# Tuning a helical minibinder against PurS

The target is PurS, a subunit of the purine biosynthesis enzyme phosphoribosylformylglycinamidine synthase, here from Actinomycetota. The binding site spans loops and neighbouring helices and strands, and it mixes hydrophobic side chains with exposed backbone and a few charges.

Target sequence: MERVIVDVMLKSEILDPQGRAIAGTLNRLGHDQIANVRQGKRFEIEVSGEVTDEVLDQIEELAKTVLSNPVIETYAIYLDEQEAQ

The starting binder, 83 residues long: SSDARRAELEAQYDKELAAFEAETLRRYPESLAKYYKAQGVDPDNPGVEGMEIMNQIKAMVYLKLTKEHKEFEAKWKKILDAQ

Predicted structure:
């Protein structure tokens, strides 16, 4: 079964409250060299059958409208093929 | 000295920024949940239309938080520039 990966991140100008809190916690634990942390979402979409161009177009439409918000987020799509060898 | 005063203000800025960000972290999930409920969206089972509504609400909340952060930074820029 083939997989398509969609990674979603907040745009850099958008405040990431959880990332800032993680960086602050790491600082209090003594990891002063960590200046910032930003978190994102990874979607692993399993496709029954072949990942055709039509399937990729459908997945990109979902990435734009459902999986991300283009006002505050960016996304990247790539094929995650299982090791066949 | 004026260098010591600047350093004191910069330390105060760092503390207030950390407090601002901690309060934002604490409150923003409640803001999202409130708006999802007001729009009749169940975030555990939203359907396609519900996911689009949730994305619009998330954009609104995050843009507001970003604006508040910019206003906080502008306030402190004025304070620090006055030195």
């Amino acid at each position: 079964m083939e997989r398509v990966i969609v990674d979603v991140m907040l745009k850099s100008e958008i405040l990431d409250p959880q990332g800032r809190a993680i960086a602050g916690t790491l600082n209090r634990l003594g990891h002063d060299q960590i200046a910032n942390v930003r978190q994102g979402k990874r979607f692993e979409i399993e496709v029954s059958g072949e990942v055709t161009d039509e399937v990729l177009d459908q997945i990109e439409e979902l990435a734009k409208t459902v999986l991300s918000n283009p006002v505050i987020e960016t996304y990247a799509i790539y094929l995650d093929e299982q090791e066949a060898q | 000295s004026s260098d010591a005063r600047r350093a004191e203000l910069e330390a105060q800025y760092d503390k207030e920024l950390a407090a601002f960000e901690a309060e934002t972290l604490r409150r923003y999930p409640e803001s999202l949940a409130k708006y999802y409920k007001a729009q009749g969206v169940d975030p555990d089972n939203p359907g396609v239309e519900g996911m689009e509504i949730m994305n619009q609400i998330k954009a609104m909340v995050y843009l507001k938080l970003t604006k508040e952060h910019k206003e906080f930074e502008a306030k402190w820029k004025k304070i620090l520039d006055a030195q």

Every structure and binding outcome here comes from computation, not experiment.

In the starting model, the binder's first helix lies against target P17, Q18, R20 and A21. Its second helix runs from target V66, past V71 and I72, to the loop carrying I14 and L15. Each design mutates the best binder so far, the incumbent, and is compared with it.

1. On the binder's second helix, Y62 rests against target L10, I14, P17 and I72, while L63 meets target V71 and I72. Does Y62A/L63R give better predicted affinity than the starting design? No, poorer affinity. The variant cannot be placed reliably on the target. Removing a large ring and putting a charge beside hydrophobic residues could each hurt, but their effects are not separated here.

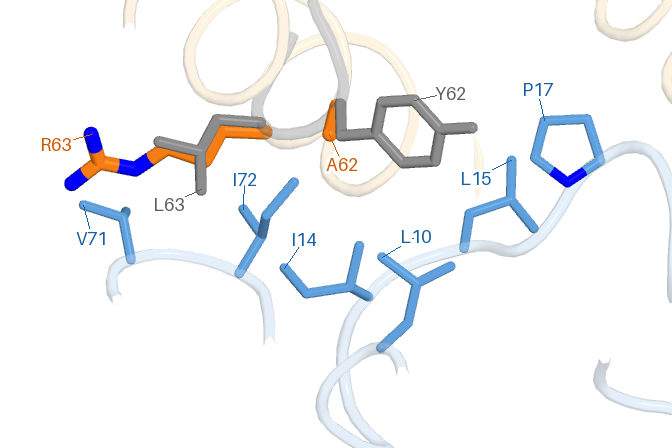
Y62A/L63R, with old side chains in gray, new ones in orange, and target L10, I14, L15, P17, V71 and I72 in blue. Throughout, dashed lines are the polar contacts of just the one model drawn; the text counts only contacts that most of the models share.

2. Binder A59, also on the second helix, tucks against target N69 and I72. Is the A59L variant expected to bind less or more avidly than the incumbent? Far less avidly. No convincing bound arrangement emerges, which suggests that this interface has trouble accommodating leucine in place of a methyl group.

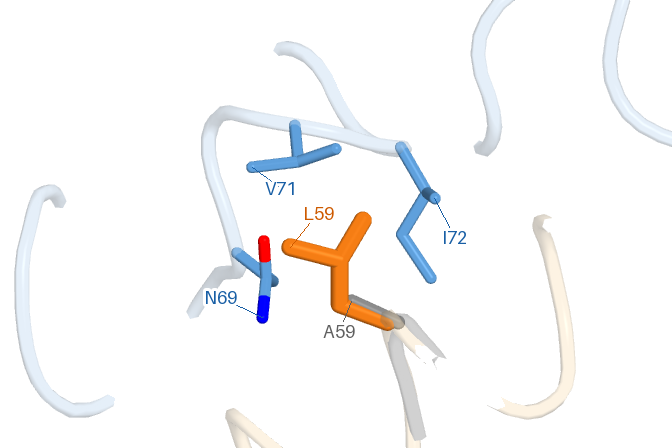
A59L laid onto the earlier design's pose, beside target N69, V71 and I72.

3. Further along that helix, binder L65 only grazes target L15 and P17. Does L65G reduce predicted binding? Yes, sharply, and the binder's placement becomes uncertain. Such faint contacts do not explain the loss. Glycine favors helices poorly, so it may loosen the binder's own structure.

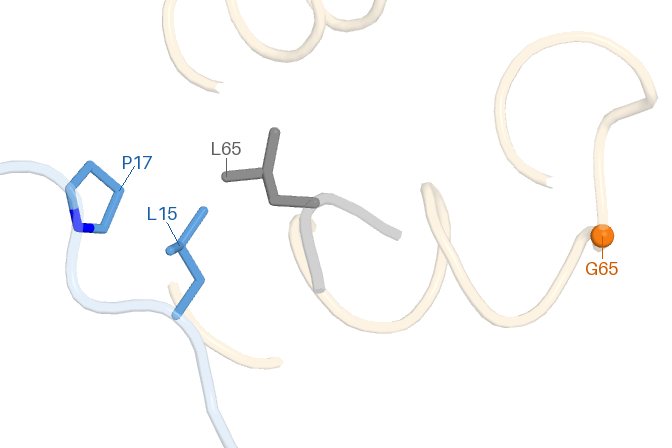
L65G laid onto the earlier design's pose, near target L15 and P17.

4. Binder L63 leans on V71 and I72 in a target loop. Is L63I deleterious to modelled binding? No, it is advantageous, and this design becomes the incumbent. I63 keeps target I72, and binder A59 takes up V71, although binder M51 and N55 lose their contacts with target V66. Isoleucine's branch near the backbone may seat the helix better against this hydrophobic loop.

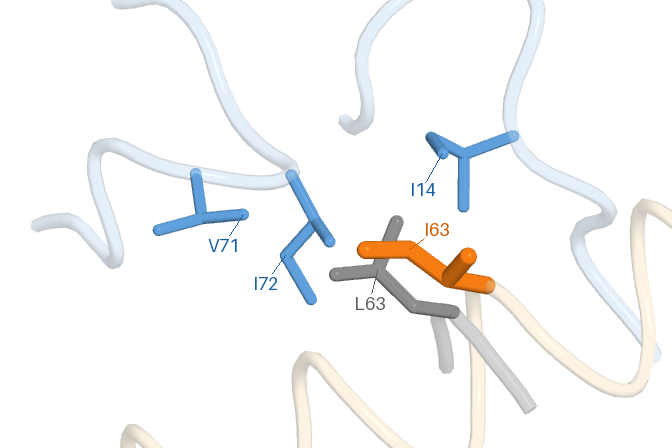
L63I with target I14, V71 and I72.

5. Binder K64, next along the helix, has no lasting contact with the target. Does K64E give better predicted affinity than the incumbent? No, about equal affinity, so the mutation is left behind. Glutamate does not engage the target either, which is probably why reversing the charge matters so little.

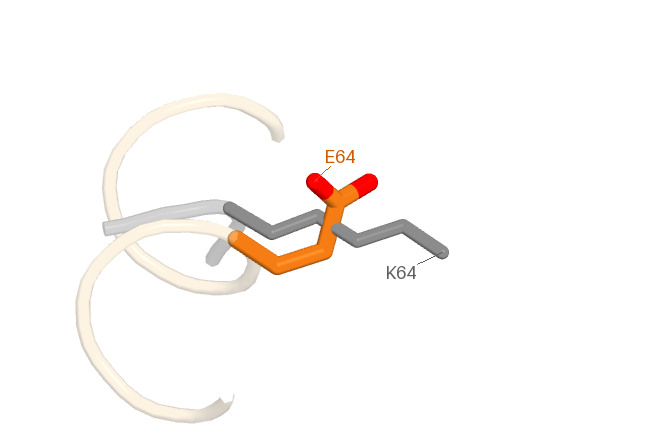
K64E, with no target residue close enough to be drawn.

6. On the binder's first helix, L25 touches target Q18 and A21, while on the second, L65 skims target L15 and P17. Is L25K/L65F predicted to bind less or more avidly? Much less avidly, with no dependable model of the complex. Lysine may bring charge into a packed spot, or phenylalanine may crowd its neighbours, but neither can be singled out.

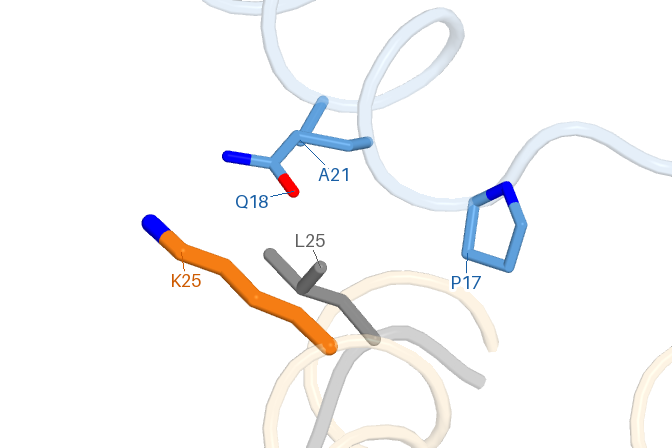
L25K with target P17, Q18 and A21.

7. Binder T66, on the second helix, sits against target I14 and hydrogen bonds to the backbone of L15. Does T66V reduce computed binding? Yes, greatly, and no clear binding mode remains. Valine has nearly the shape of threonine but lacks its hydroxyl, so the lost hydrogen bond is the likely cause.

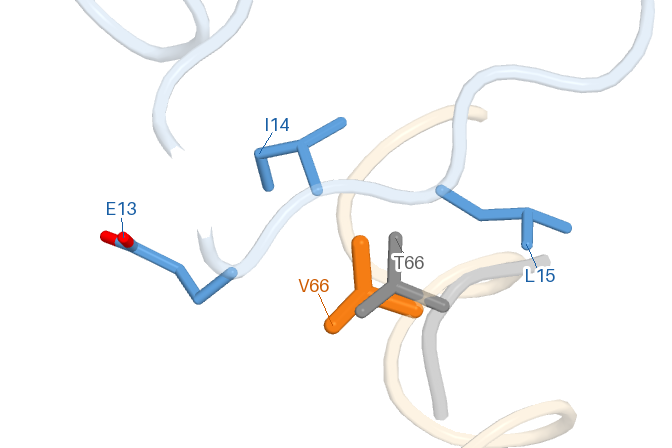
T66V laid onto the earlier design's pose, beside target E13, I14 and L15.

8. Binder E21, on the first helix, lies along target R20 and forms a salt bridge with it. Is E21M deleterious to predicted binding? No, it is neutral, and the incumbent stays. Methionine touches target P17 and R20, and binder L25 also reaches P17. The added packing plausibly offsets the missing charge pair.

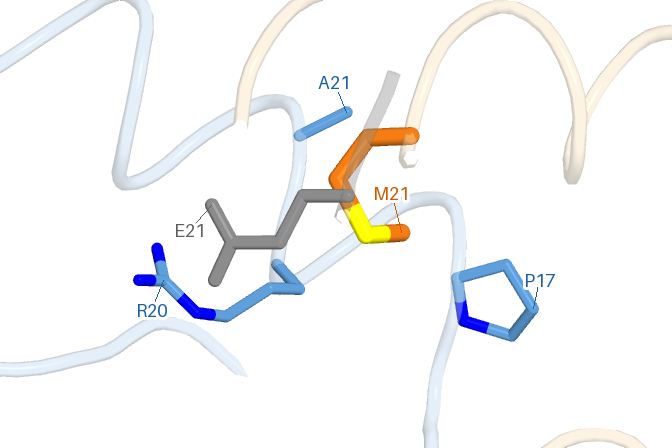
E21M with target P17, R20 and A21.

9. In the incumbent, A59 contacts target V71, and H69, further down the second helix, rests on target L15. Does A59L/H69I give better modelled affinity? No, far poorer affinity, and the binder finds no trustworthy position. A59L was damaging alone and could account for this, so the effect of H69I remains unknown.

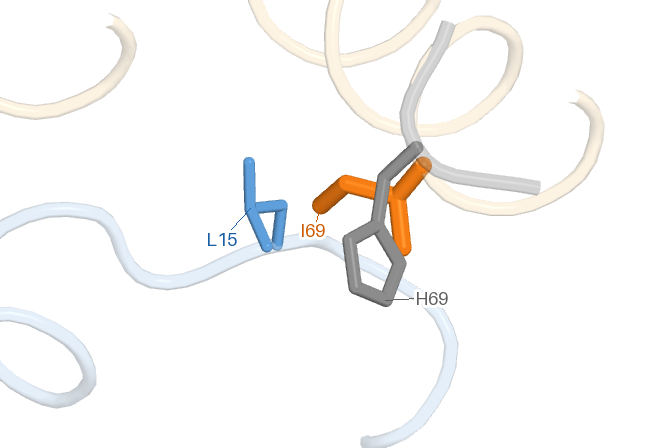
H69I laid onto the earlier design's pose, next to target L15.

10. Binder T66 still holds target I14 and the backbone of L15. Is the T66I variant expected to bind less or more avidly? Far less avidly, again without a reliable complex. Isoleucine offers more hydrophobic surface than valine but no hydroxyl, which strengthens the inference that this stretch of target backbone needs a polar partner.

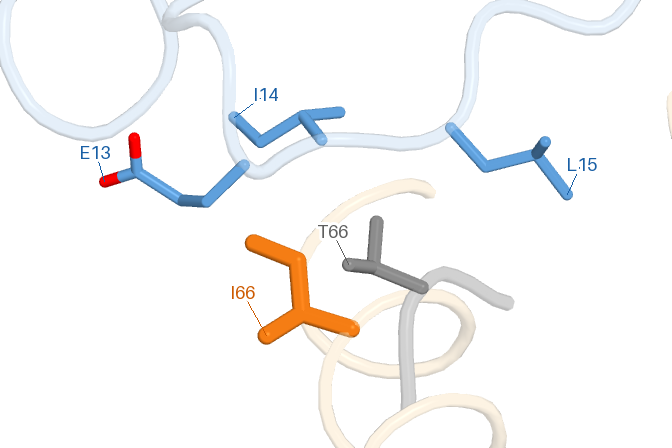
T66I with target E13, I14 and L15.

11. Binder E52, early in the second helix, makes no consistent contact with the target. Does E52I reduce predicted binding? No, it increases it, and E52I joins L63I in the incumbent. I52 meets target V66, as do binder V48 and M51, and binder N55 regains its hydrogen bond to the V66 backbone. Some packing against target N69, V71 and I72 is lost, but the hydrophobic cluster around V66 seems to outweigh that.

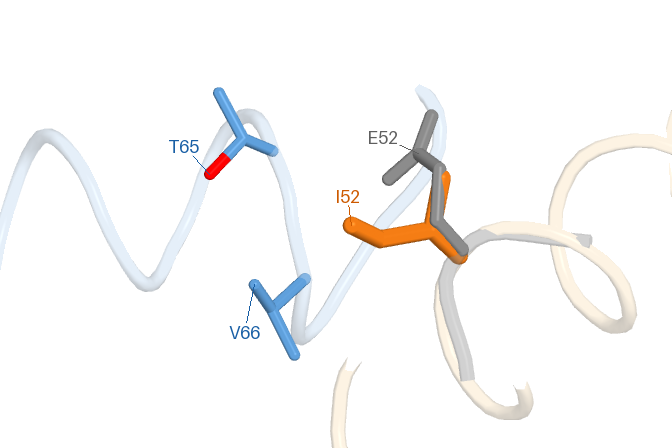
E52I with the old binder laid onto the new pose, beside target T65 and V66.

12. Binder P29, in the first helix, has no stable target contact, while Y62 covers target L10, I14 and P17. Is P29E/Y62L deleterious to computed binding? No, it is strongly advantageous, and both mutations carry forward. L62 keeps the tyrosine's partners, and E29 just brushes target Q18. Binder L25, Y28 and M51 gain contacts with target P17, Q18 and F43 respectively, while L25 leaves target A21 and binder A59 leaves target N69. Leucine may fit the hydrophobic patch more neatly, and replacing proline may relax the first helix, but the credit cannot be divided.

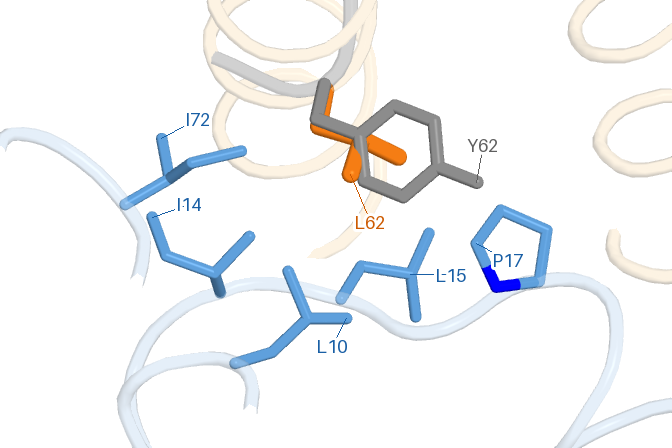
Y62L with target L10, I14, L15, P17 and I72.

13. Binder Y28, on the first helix, lies over target P17 and Q18. Does Y28F give better predicted affinity? No, about equal affinity, so tyrosine stays. Phenylalanine keeps the same partners, though binder M51 loses target F43. The ring appears to matter more here than its hydroxyl.

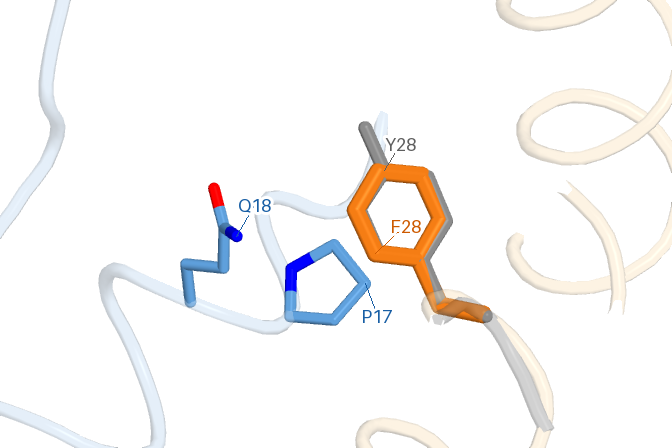
Y28F with target P17 and Q18.

14. Binder L62 nestles among target L10, I14 and P17. Is L62K predicted to bind less or more avidly than the incumbent? Less avidly. Lysine still reaches L10 and I14 but not P17. Binder A59 regains target N69, while binder M51 loses target F43 and N55 loses a hydrogen bond to target K41. A charged side chain is probably costly in so hydrophobic a patch.

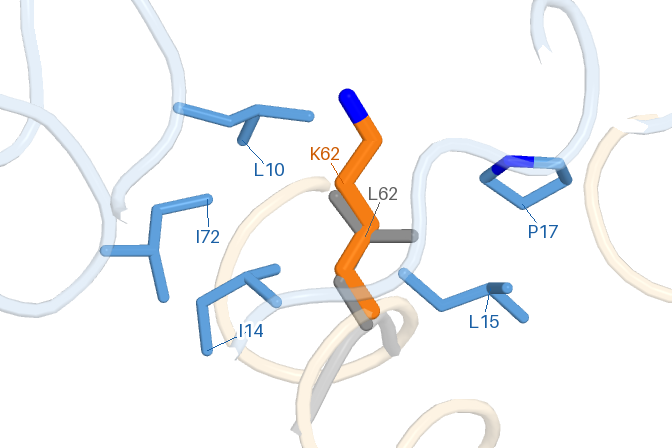
L62K with target L10, I14, L15, P17 and I72.

15. Binder E21 pairs with target R20, and binder A59 now touches target I72. Does E21A/A59L reduce modelled binding? Yes, it does. A21 still touches R20 but cannot form the salt bridge. L59 spreads over target N69, V71 and I72, and among other shifts, binder I63 loses I72 and binder Y28 loses target Q18. Crowding by leucine would fit the earlier A59L designs, though the lost salt bridge may contribute too.

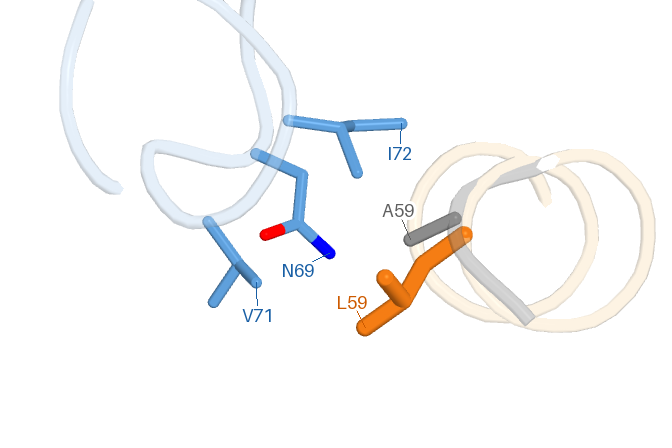
A59L with target N69, V71 and I72.

16. Binder K58, on the second helix, sits near the like charge of target K41. Is K58L deleterious to predicted binding? No, it is neutral, and the incumbent stands. Leucine removes that charge and touches target I72, but binder M51 loses target F43, so gains and losses may cancel.

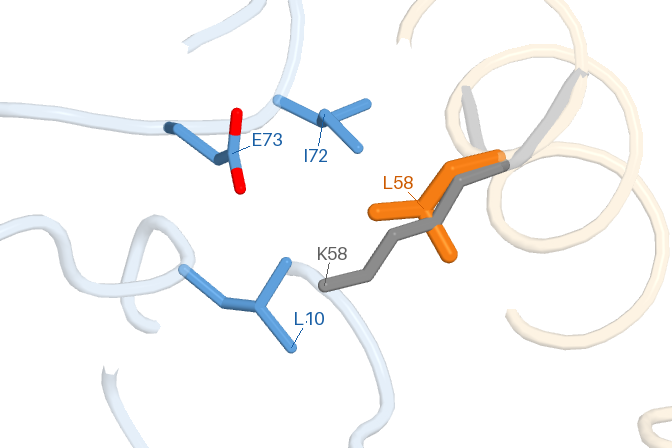
K58L with target L10, I72 and E73.

The best binder overall is design 12, which carries P29E/E52I/Y62L/L63I and is predicted to bind far better than the start, with a confidently modelled interface.

Its sequence: SSDARRAELEAQYDKELAAFEAETLRRYEESLAKYYKAQGVDPDNPGVEGMIIMNQIKAMVLIKLTKEHKEFEAKWKKILDAQ

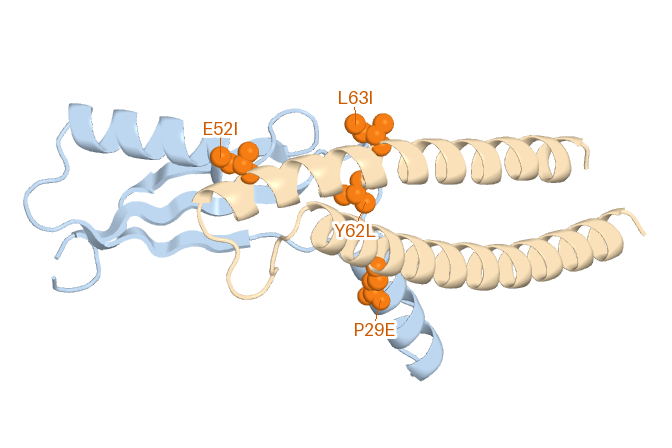
The final complex, with the target in pale blue, the binder in pale orange, and side chains that differ from the start as orange spheres.

For PurS, the predictions favor aliphatic side chains along the binder's second helix: isoleucine at 52, clustering with V48 and M51 around target V66, and isoleucine at 63 against target I72. Leucine at 62, favored in combination with E29, covers target L10, I14 and P17. Binder N55 and T66 add hydrogen bonds to the target backbone. On the first helix, T24, L25 and an aromatic ring at 28 cover the surface around target P17 and Q18, while position 21 accepts either glutamate or methionine opposite target R20.

The predictions also favor keeping binder position 59 small and preserving the hydroxyl at 66. They argue against lysine at 62 and glycine at 65, and, less certainly because the mutations come in pairs, against positive charge at 25 or 63. Positions 58 and 64 tolerate the changes tried, with no expected gain in affinity.